# Mutating a minibinder against a methyltransferase

The target was an S-adenosyl-L-methionine-dependent methyltransferase from sordariomyceta.

Target sequence: MSDLSLIEEIPERLDEQHIFTTKTLGFLIHPNIPTTSPTLKIADIGTGTGIWLLDIARSLPPTCQLTGFDVTSSAFLPPQVRPPNVTFKLQDMFLPFPDSEKGTYDLVAVRFVSSATPRAEWARAIENLMTLLKPGGWLQWIDSCNFSLYNSVAGTSRAACQEIYDGLEPLRSKDDIVIGLMMREQKNVRRVDKFRELGLVHVHEDVFSTDRLQDPGLQLREKGTRNIITCFLGCLEELVGVAGGWSKERIETVKGEAMSEIDQGVYHTLDQVCIIGRKPV

Starting binder: MIKDYTIKIISDFSVEVHLNNGEYDISDVDEIKEIAEKKTGRKVLRRYSYQNPDGIYVFVFKFEN

Folding the sequences together gives this model.
Amino acid sequence: MSDLSLIEEIPERLDEQHIFTTKTLGFLIHPNIPTTSPTLKIADIGTGTGIWLLDIARSLPPTCQLTGFDVTSSAFLPPQVRPPNVTFKLQDMFLPFPDSEKGTYDLVAVRFVSSATPRAEWARAIENLMTLLKPGGWLQWIDSCNFSLYNSVAGTSRAACQEIYDGLEPLRSKDDIVIGLMMREQKNVRRVDKFRELGLVHVHEDVFSTDRLQDPGLQLREKGTRNIITCFLGCLEELVGVAGGWSKERIETVKGEAMSEIDQGVYHTLDQVCIIGRKPV
Amino acid sequence: MIKDYTIKIISDFSVEVHLNNGEYDISDVDEIKEIAEKKTGRKVLRRYSYQNPDGIYVFVFKFEN
Repeated sequence: MSDLSLIEEIPERLDEQHIFTTKTLGFLIHPNIPTTSPTLKIADIGTGTGIWLLDIARSLPPTCQLTGFDVTSSAFLPPQVRPPNVTFKLQDMFLPFPDSEKGTYDLVAVRFVSSATPRAEWARAIENLMTLLKPGGWLQWIDSCNFSLYNSVAGTSRAACQEIYDGLEPLRSKDDIVIGLMMREQKNVRRVDKFRELGLVHVHEDVFSTDRLQDPGLQLREKGTRNIITCFLGCLEELVGVAGGWSKERIETVKGEAMSEIDQGVYHTLDQVCIIGRKPV
Repeated sequence: MIKDYTIKIISDFSVEVHLNNGEYDISDVDEIKEIAEKKTGRKVLRRYSYQNPDGIYVFVFKFEN
């Protein structure tokens, strides 16, 4: 079983990731999913800071009910600053939800949990989330794959950024977990296949490259690359003192080298995958 | 059978297949990929797909060198 605490998440990084992802996709909710009802009930699984729900809340009537679920409450907004229609609850997405939640949601959204979801658990996770949906409700799962590094300036190095990414291999191979940035689709059944196999209909898998972002000043792309490399460095901290030869000193050294490489034009691309499916009426 | 589409050549290593009716099912993706492979004689390395602002589904295929 993967450990969701394996990756230490800083709220500021999560909020930046949200912005970068939203601009890459161009939406918060897939266009095929109806959002015109004034009483939508929406669940956000793995909600983190709740930033996705907060963005949605700004464009939806306050009569909509927005609930964020996470295994930890450490990133939840304090009650004093929550919009009245936003609620946060502790829940492990791999465990049955309370009966009071089942069959009540118009939309269940999941983002960026693939690093904590072993491939063997995909079907169980999807089935469990489907229990939340009304007949005709939608499941939306957004995650990342196909991380790649490039030099925008000839003759510059990306060796440190590459070493950081390569250093995650023990985490990628553990329990057949796809660490958020590498899909094994050529070797494995895709998550979208499980949507269809488990009876969801109107199933789409839309794929967006972060390279589609239009940023003539290159600041958004550079910030995105710093953000994801910082995430990887946090993951490497879990390998300190374990097989593989990482130390806190090496992590600090390679971090400095990687940030210099990014300053000199190293950037990443990353595919954002949005899978949707509808529970039969 | 996918019948109402447009193919746009983007580069030596990339084409787009536009579904003019704006709809697909995930089971159609292999056929759409085959359309792109037949057009270019190359194997698809990566696929991207999204609905554009006009509601047309766009599939972007990248090929091996």

All structures and outcomes below were predicted by computation, and none was verified by measurement.

## 1. S27→D + D30→E

Neither S27 nor D30, in the binder's helix, had a steady partner on the target. The design scored above the start and became the template. D27 formed a salt bridge with target R196, while E30 remained free. The charge pairing probably helped, although neither mutation was tested alone.

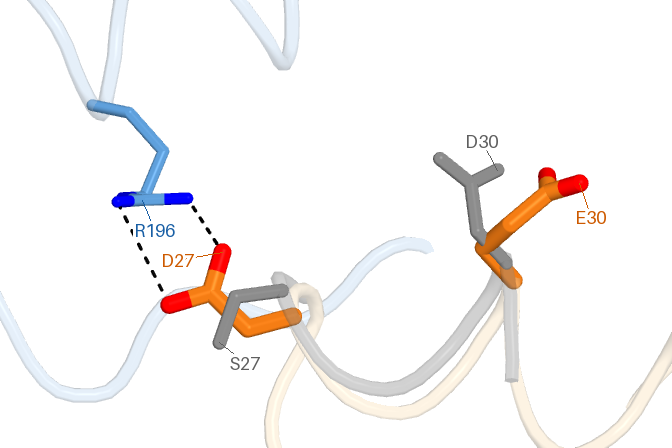
S27→D + D30→E with target R196, old side chains in gray, new ones in orange and the target's in blue. Throughout, dashed lines are the polar contacts of just the one model drawn; the text follows the consensus of the predictions, so the two can differ.

## 2. G22→P + Q51→W

Loop residue G22 made no lasting contact, and Q51, on strand 3, grazed target P31 and N32. Computed binding went down sharply, and both mutations were discarded. The binder could not be placed reliably. Proline may have strained the loop, but the two effects were not separable.

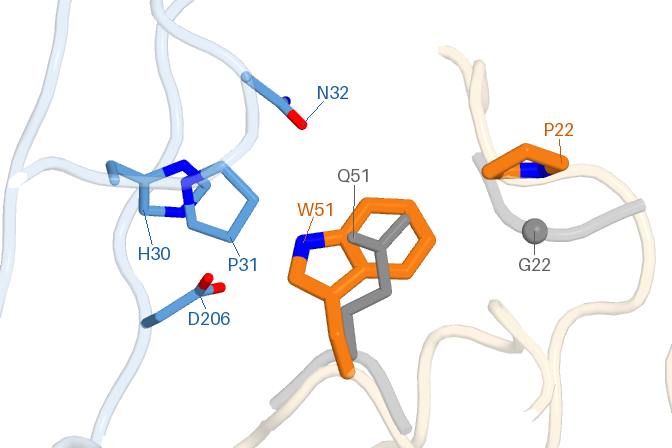
G22→P + Q51→W on the template's pose, with target H30, P31, N32 and D206.

## 3. Y50→F + Q51→F

On strand 3, Y50 rested against target F208, beside the lightly engaged Q51. This design scored far below the template, which was retained. No dependable pose emerged, so any role for the lost hydroxyl and amide groups remained conjecture.

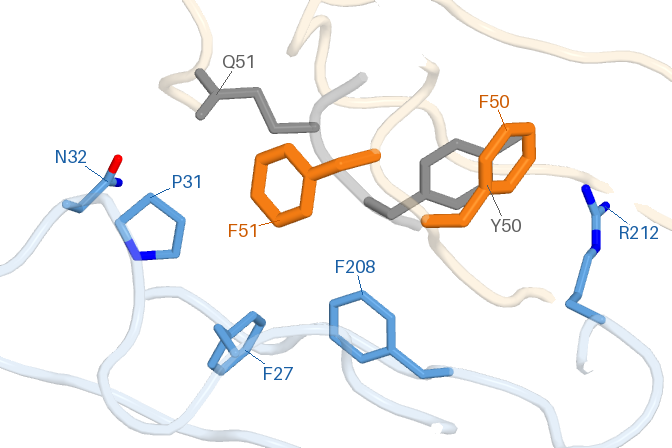
Y50→F + Q51→F with target P31, N32 and F208.

## 4. L45→R + Y48→F

L45, also on strand 3, had no stable partner, whereas Y48 lay against target V207, F208, S209 and D271, hydrogen-bonding to the last. Computed binding fell steeply, and the pair was dropped. The binder's position became uncertain. Phenylalanine lacks the hydroxyl needed for the D271 bond, a plausible cost, though R45 may have contributed.

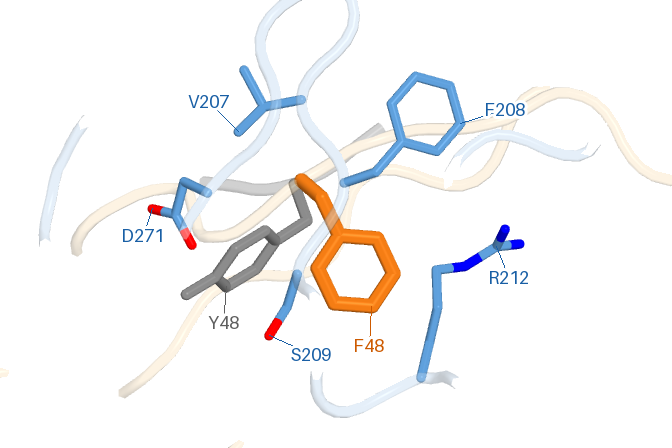
Y48→F on the template's pose, with target V207, F208, S209 and D271.

## 5. D27→Y + L45→Y

Tyrosines replaced D27, the partner of target R196, and the unengaged L45. The result scored far below the template and was set aside. It had no reliable pose, perhaps partly because a neutral ring cannot form a salt bridge.

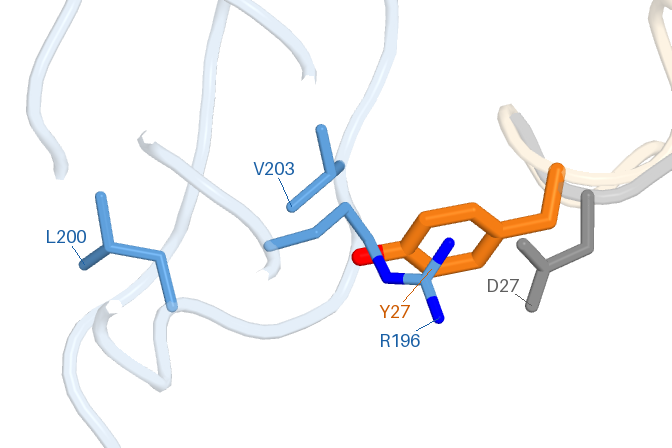
D27→Y on the template's pose, with target R196, L200 and V203.

## 6. I9→P + Y50→H

I9, on strand 1, had no steady target contact, while Y50 leaned on target F208. Computed binding went up, making this the template. H50 still met F208, and P9 remained unengaged. Hydrogen bonds appeared from binder D25 to the target's V203 backbone and from binder Q51 to target N32, suggesting an indirect improvement in fit.

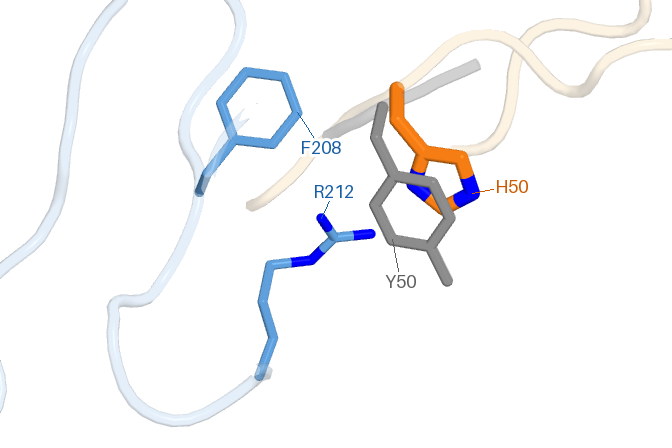
Y50→H with target F208 and R212.

## 7. N20→Y + A36→V

Neither loop residue N20 nor helix residue A36 engaged the target. The design scored far below the template and was abandoned. The new side chains found no partners either. Binder E30 and S49 gained contacts, but H50 left target F208, and binder Y24 and D25 lost hydrogen bonds to the target backbone. The harm was presumably indirect.

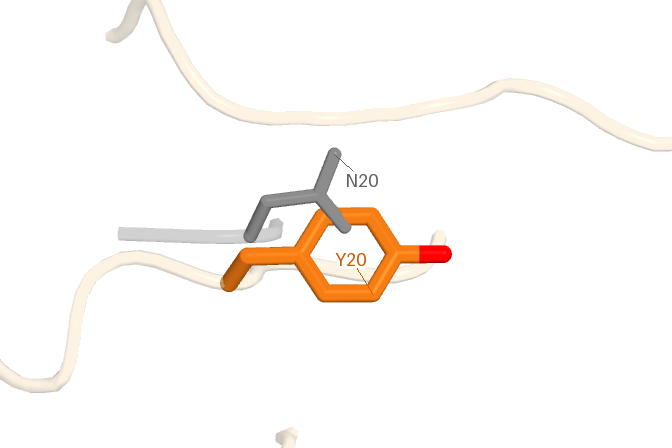
N20→Y, with no target residue near enough to draw.

## 8. D25→L + I26→T

Loop residue D25 bonded to the backbone of target V203. I26, in the helix, nestled against target V192, R196 and V203, also pairing with V203 backbone to backbone. Computed binding dropped heavily, leaving the template unchanged. No trustworthy pose remained. Leucine cannot form side-chain hydrogen bonds, and the smaller, polar threonine may have filled this largely nonpolar patch poorly.

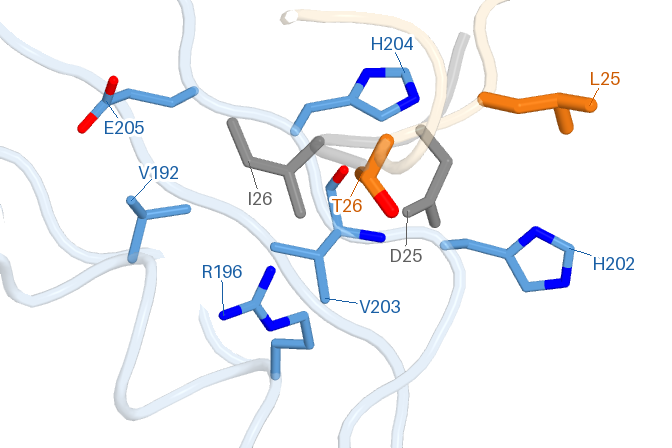
D25→L + I26→T on the template's pose, with target V192, R196 and V203.

## 9. Q51→W + F59→Q

Q51 now hydrogen-bonded to target N32, and F59, on strand 4, had no regular partner. Scoring above the template, this design replaced it. The binder shifted, with W51 settling against target H30, P31 and F208, and Q59 brushing target D206. Binder E30 gained a salt bridge with target R190, and S49 fitted against target D206 and F208, although binder Y24 lost contacts.

The broad indole probably suited this cluster of rings. Its different fate in design 2 suggested that G22→P had been harmful, or that W51 depended on the other changes since made.

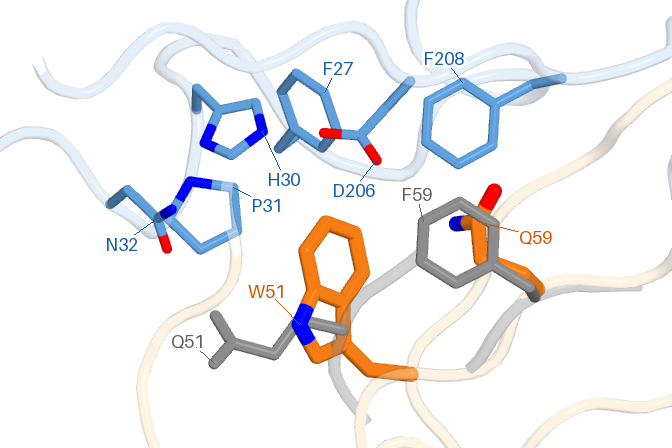
Q51→W + F59→Q with target H30, P31, N32, D206 and F208.

## 10. D27→M + S49→H

D27 paired with target R196. S49, on strand 3, hydrogen-bonded to target D206, touched F208 and shared a backbone bond with V207. Computed binding went far down, and neither mutation was kept. The pose was unresolved. Methionine removed the charge, and histidine may have crowded the closely paired strands.

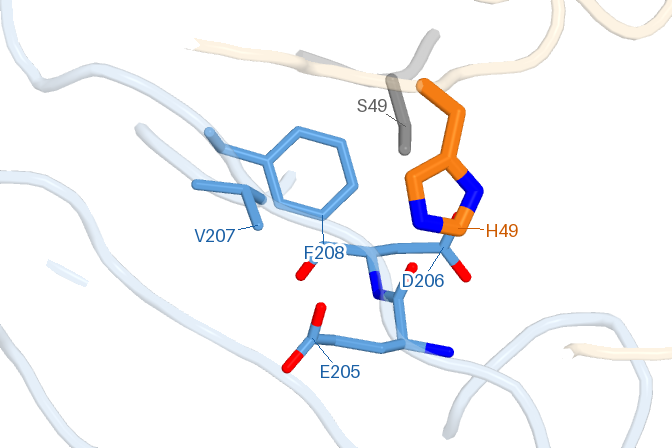
S49→H on the template's pose, with target D206, V207 and F208.

## 11. E30→I + R47→E

E30 formed a salt bridge with target R190. R47, on strand 3, lay near the like-charged target R184 but held both the side chain and backbone of target E205. The design scored far below the template and was rejected. It lacked a credible pose, plausibly because both salt bridges were removed and E47 would repel E205.

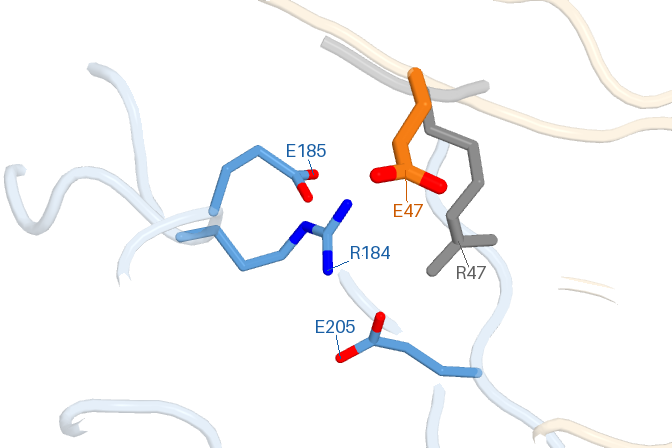
R47→E on the template's pose, with target R184, E185 and E205.

## 12. I26→Y + D27→K

I26 occupied the patch around target V192 and V203, next to D27's bridge with target R196. A large fall in computed binding left the template in place. No placement was convincing. Tyrosine may have been too bulky, and lysine would have faced a like charge.

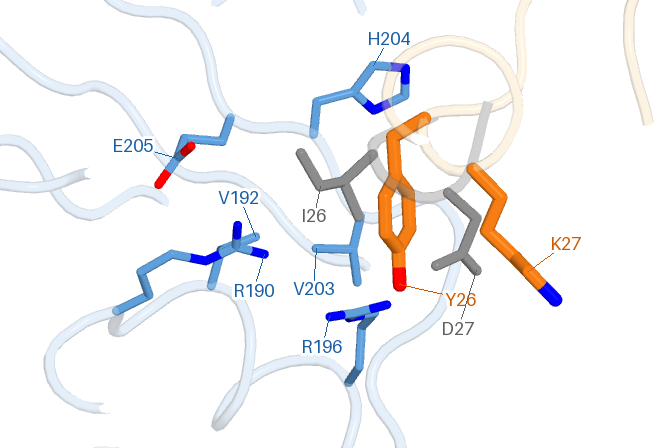
I26→Y + D27→K on the template's pose, with target V192, R196 and V203.

## 13. E23→L + L45→K

Loop residue E23 was free, and L45 now skimmed target E185. The pair scored far below the template and went no further. L23 lay against target N32, and K45 still only skimmed E185. Despite gains elsewhere, binder Y48 lost its packing against target V207 and F208 and its bond to D271, a likely cause of the decline.

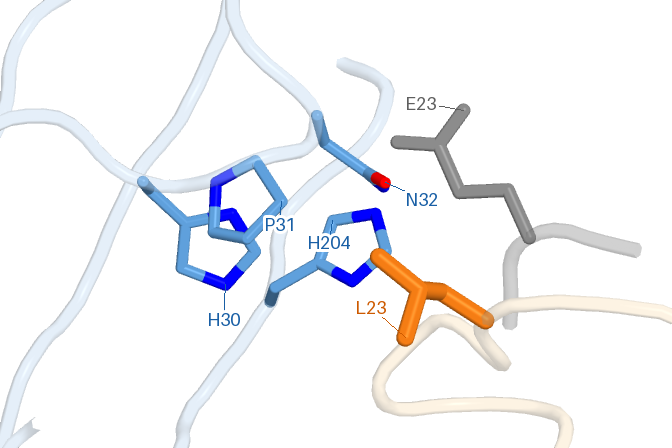
E23→L with target H30, P31, N32 and H204, the old binder laid onto the new pose.

## 14. E23→I + A36→V

Neither E23 in the loop nor A36 in the helix made steady target contact. Computed binding rose, and the design became the template. I23 only grazed target N32 and H204, and V36 found no partner, so the contacts did not explain the gain. The tolerance of V36 here cast suspicion on N20→Y in design 7.

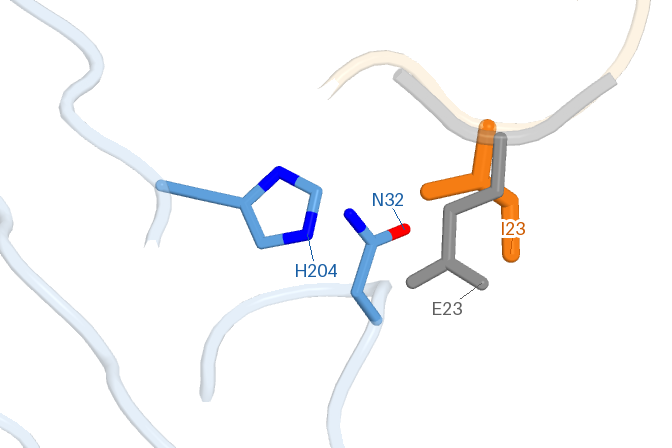
E23→I with target N32 and H204.

## 15. K43→R + W51→H

Loop residue K43 was unengaged, while W51 covered target H30, P31 and F208. This design scored below the template and was not adopted. R43 stayed free. H51 left target H30 but met F27, P31, D206 and F208, hydrogen-bonding to D206. That bond may not have compensated for the smaller ring.

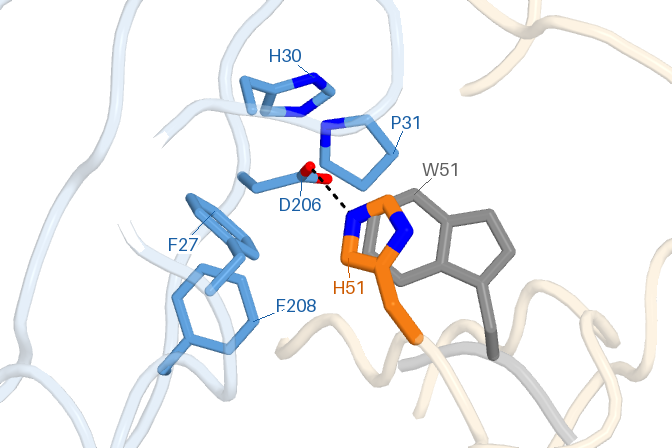
W51→H with target F27, H30, P31, D206 and F208.

## The final design and the target's preferences

Design 14 was the best, scoring far above the start. It carried I9→P + E23→I + S27→D + D30→E + A36→V + Y50→H + Q51→W + F59→Q.

Final binder: MIKDYTIKPISDFSVEVHLNNGIYDIDDVEEIKEIVEKKTGRKVLRRYSHWNPDGIYVQVFKFEN

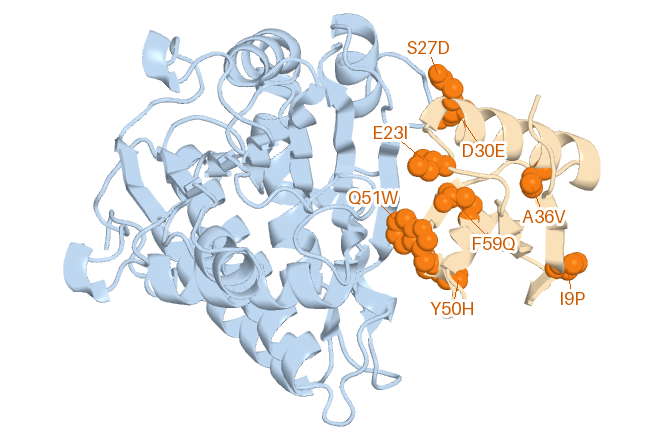
The final complex, with the target pale blue, the binder pale orange and mutated side chains as orange spheres.

The predictions favored a binder whose strand 3 ran along target residues 205–209. On that strand they favored a positive residue at 47 for target E205, tyrosine at 48 for F208 and D271, a small polar residue at 49 for D206, and a broad aromatic at 51 for H30, P31 and F208. Binder Y57 added a hydrogen bond to target D206. In the helix, they favored isoleucine at 26 against target V192 and V203, with acids at 27 and 30 facing target R196 and R190.

They disfavored removing or reversing those charges, resizing I26, enlarging S49 or deleting Y48's hydroxyl, and every design replacing binder L45 fared badly. Because mutations always came in pairs, each single-position preference remained an inference.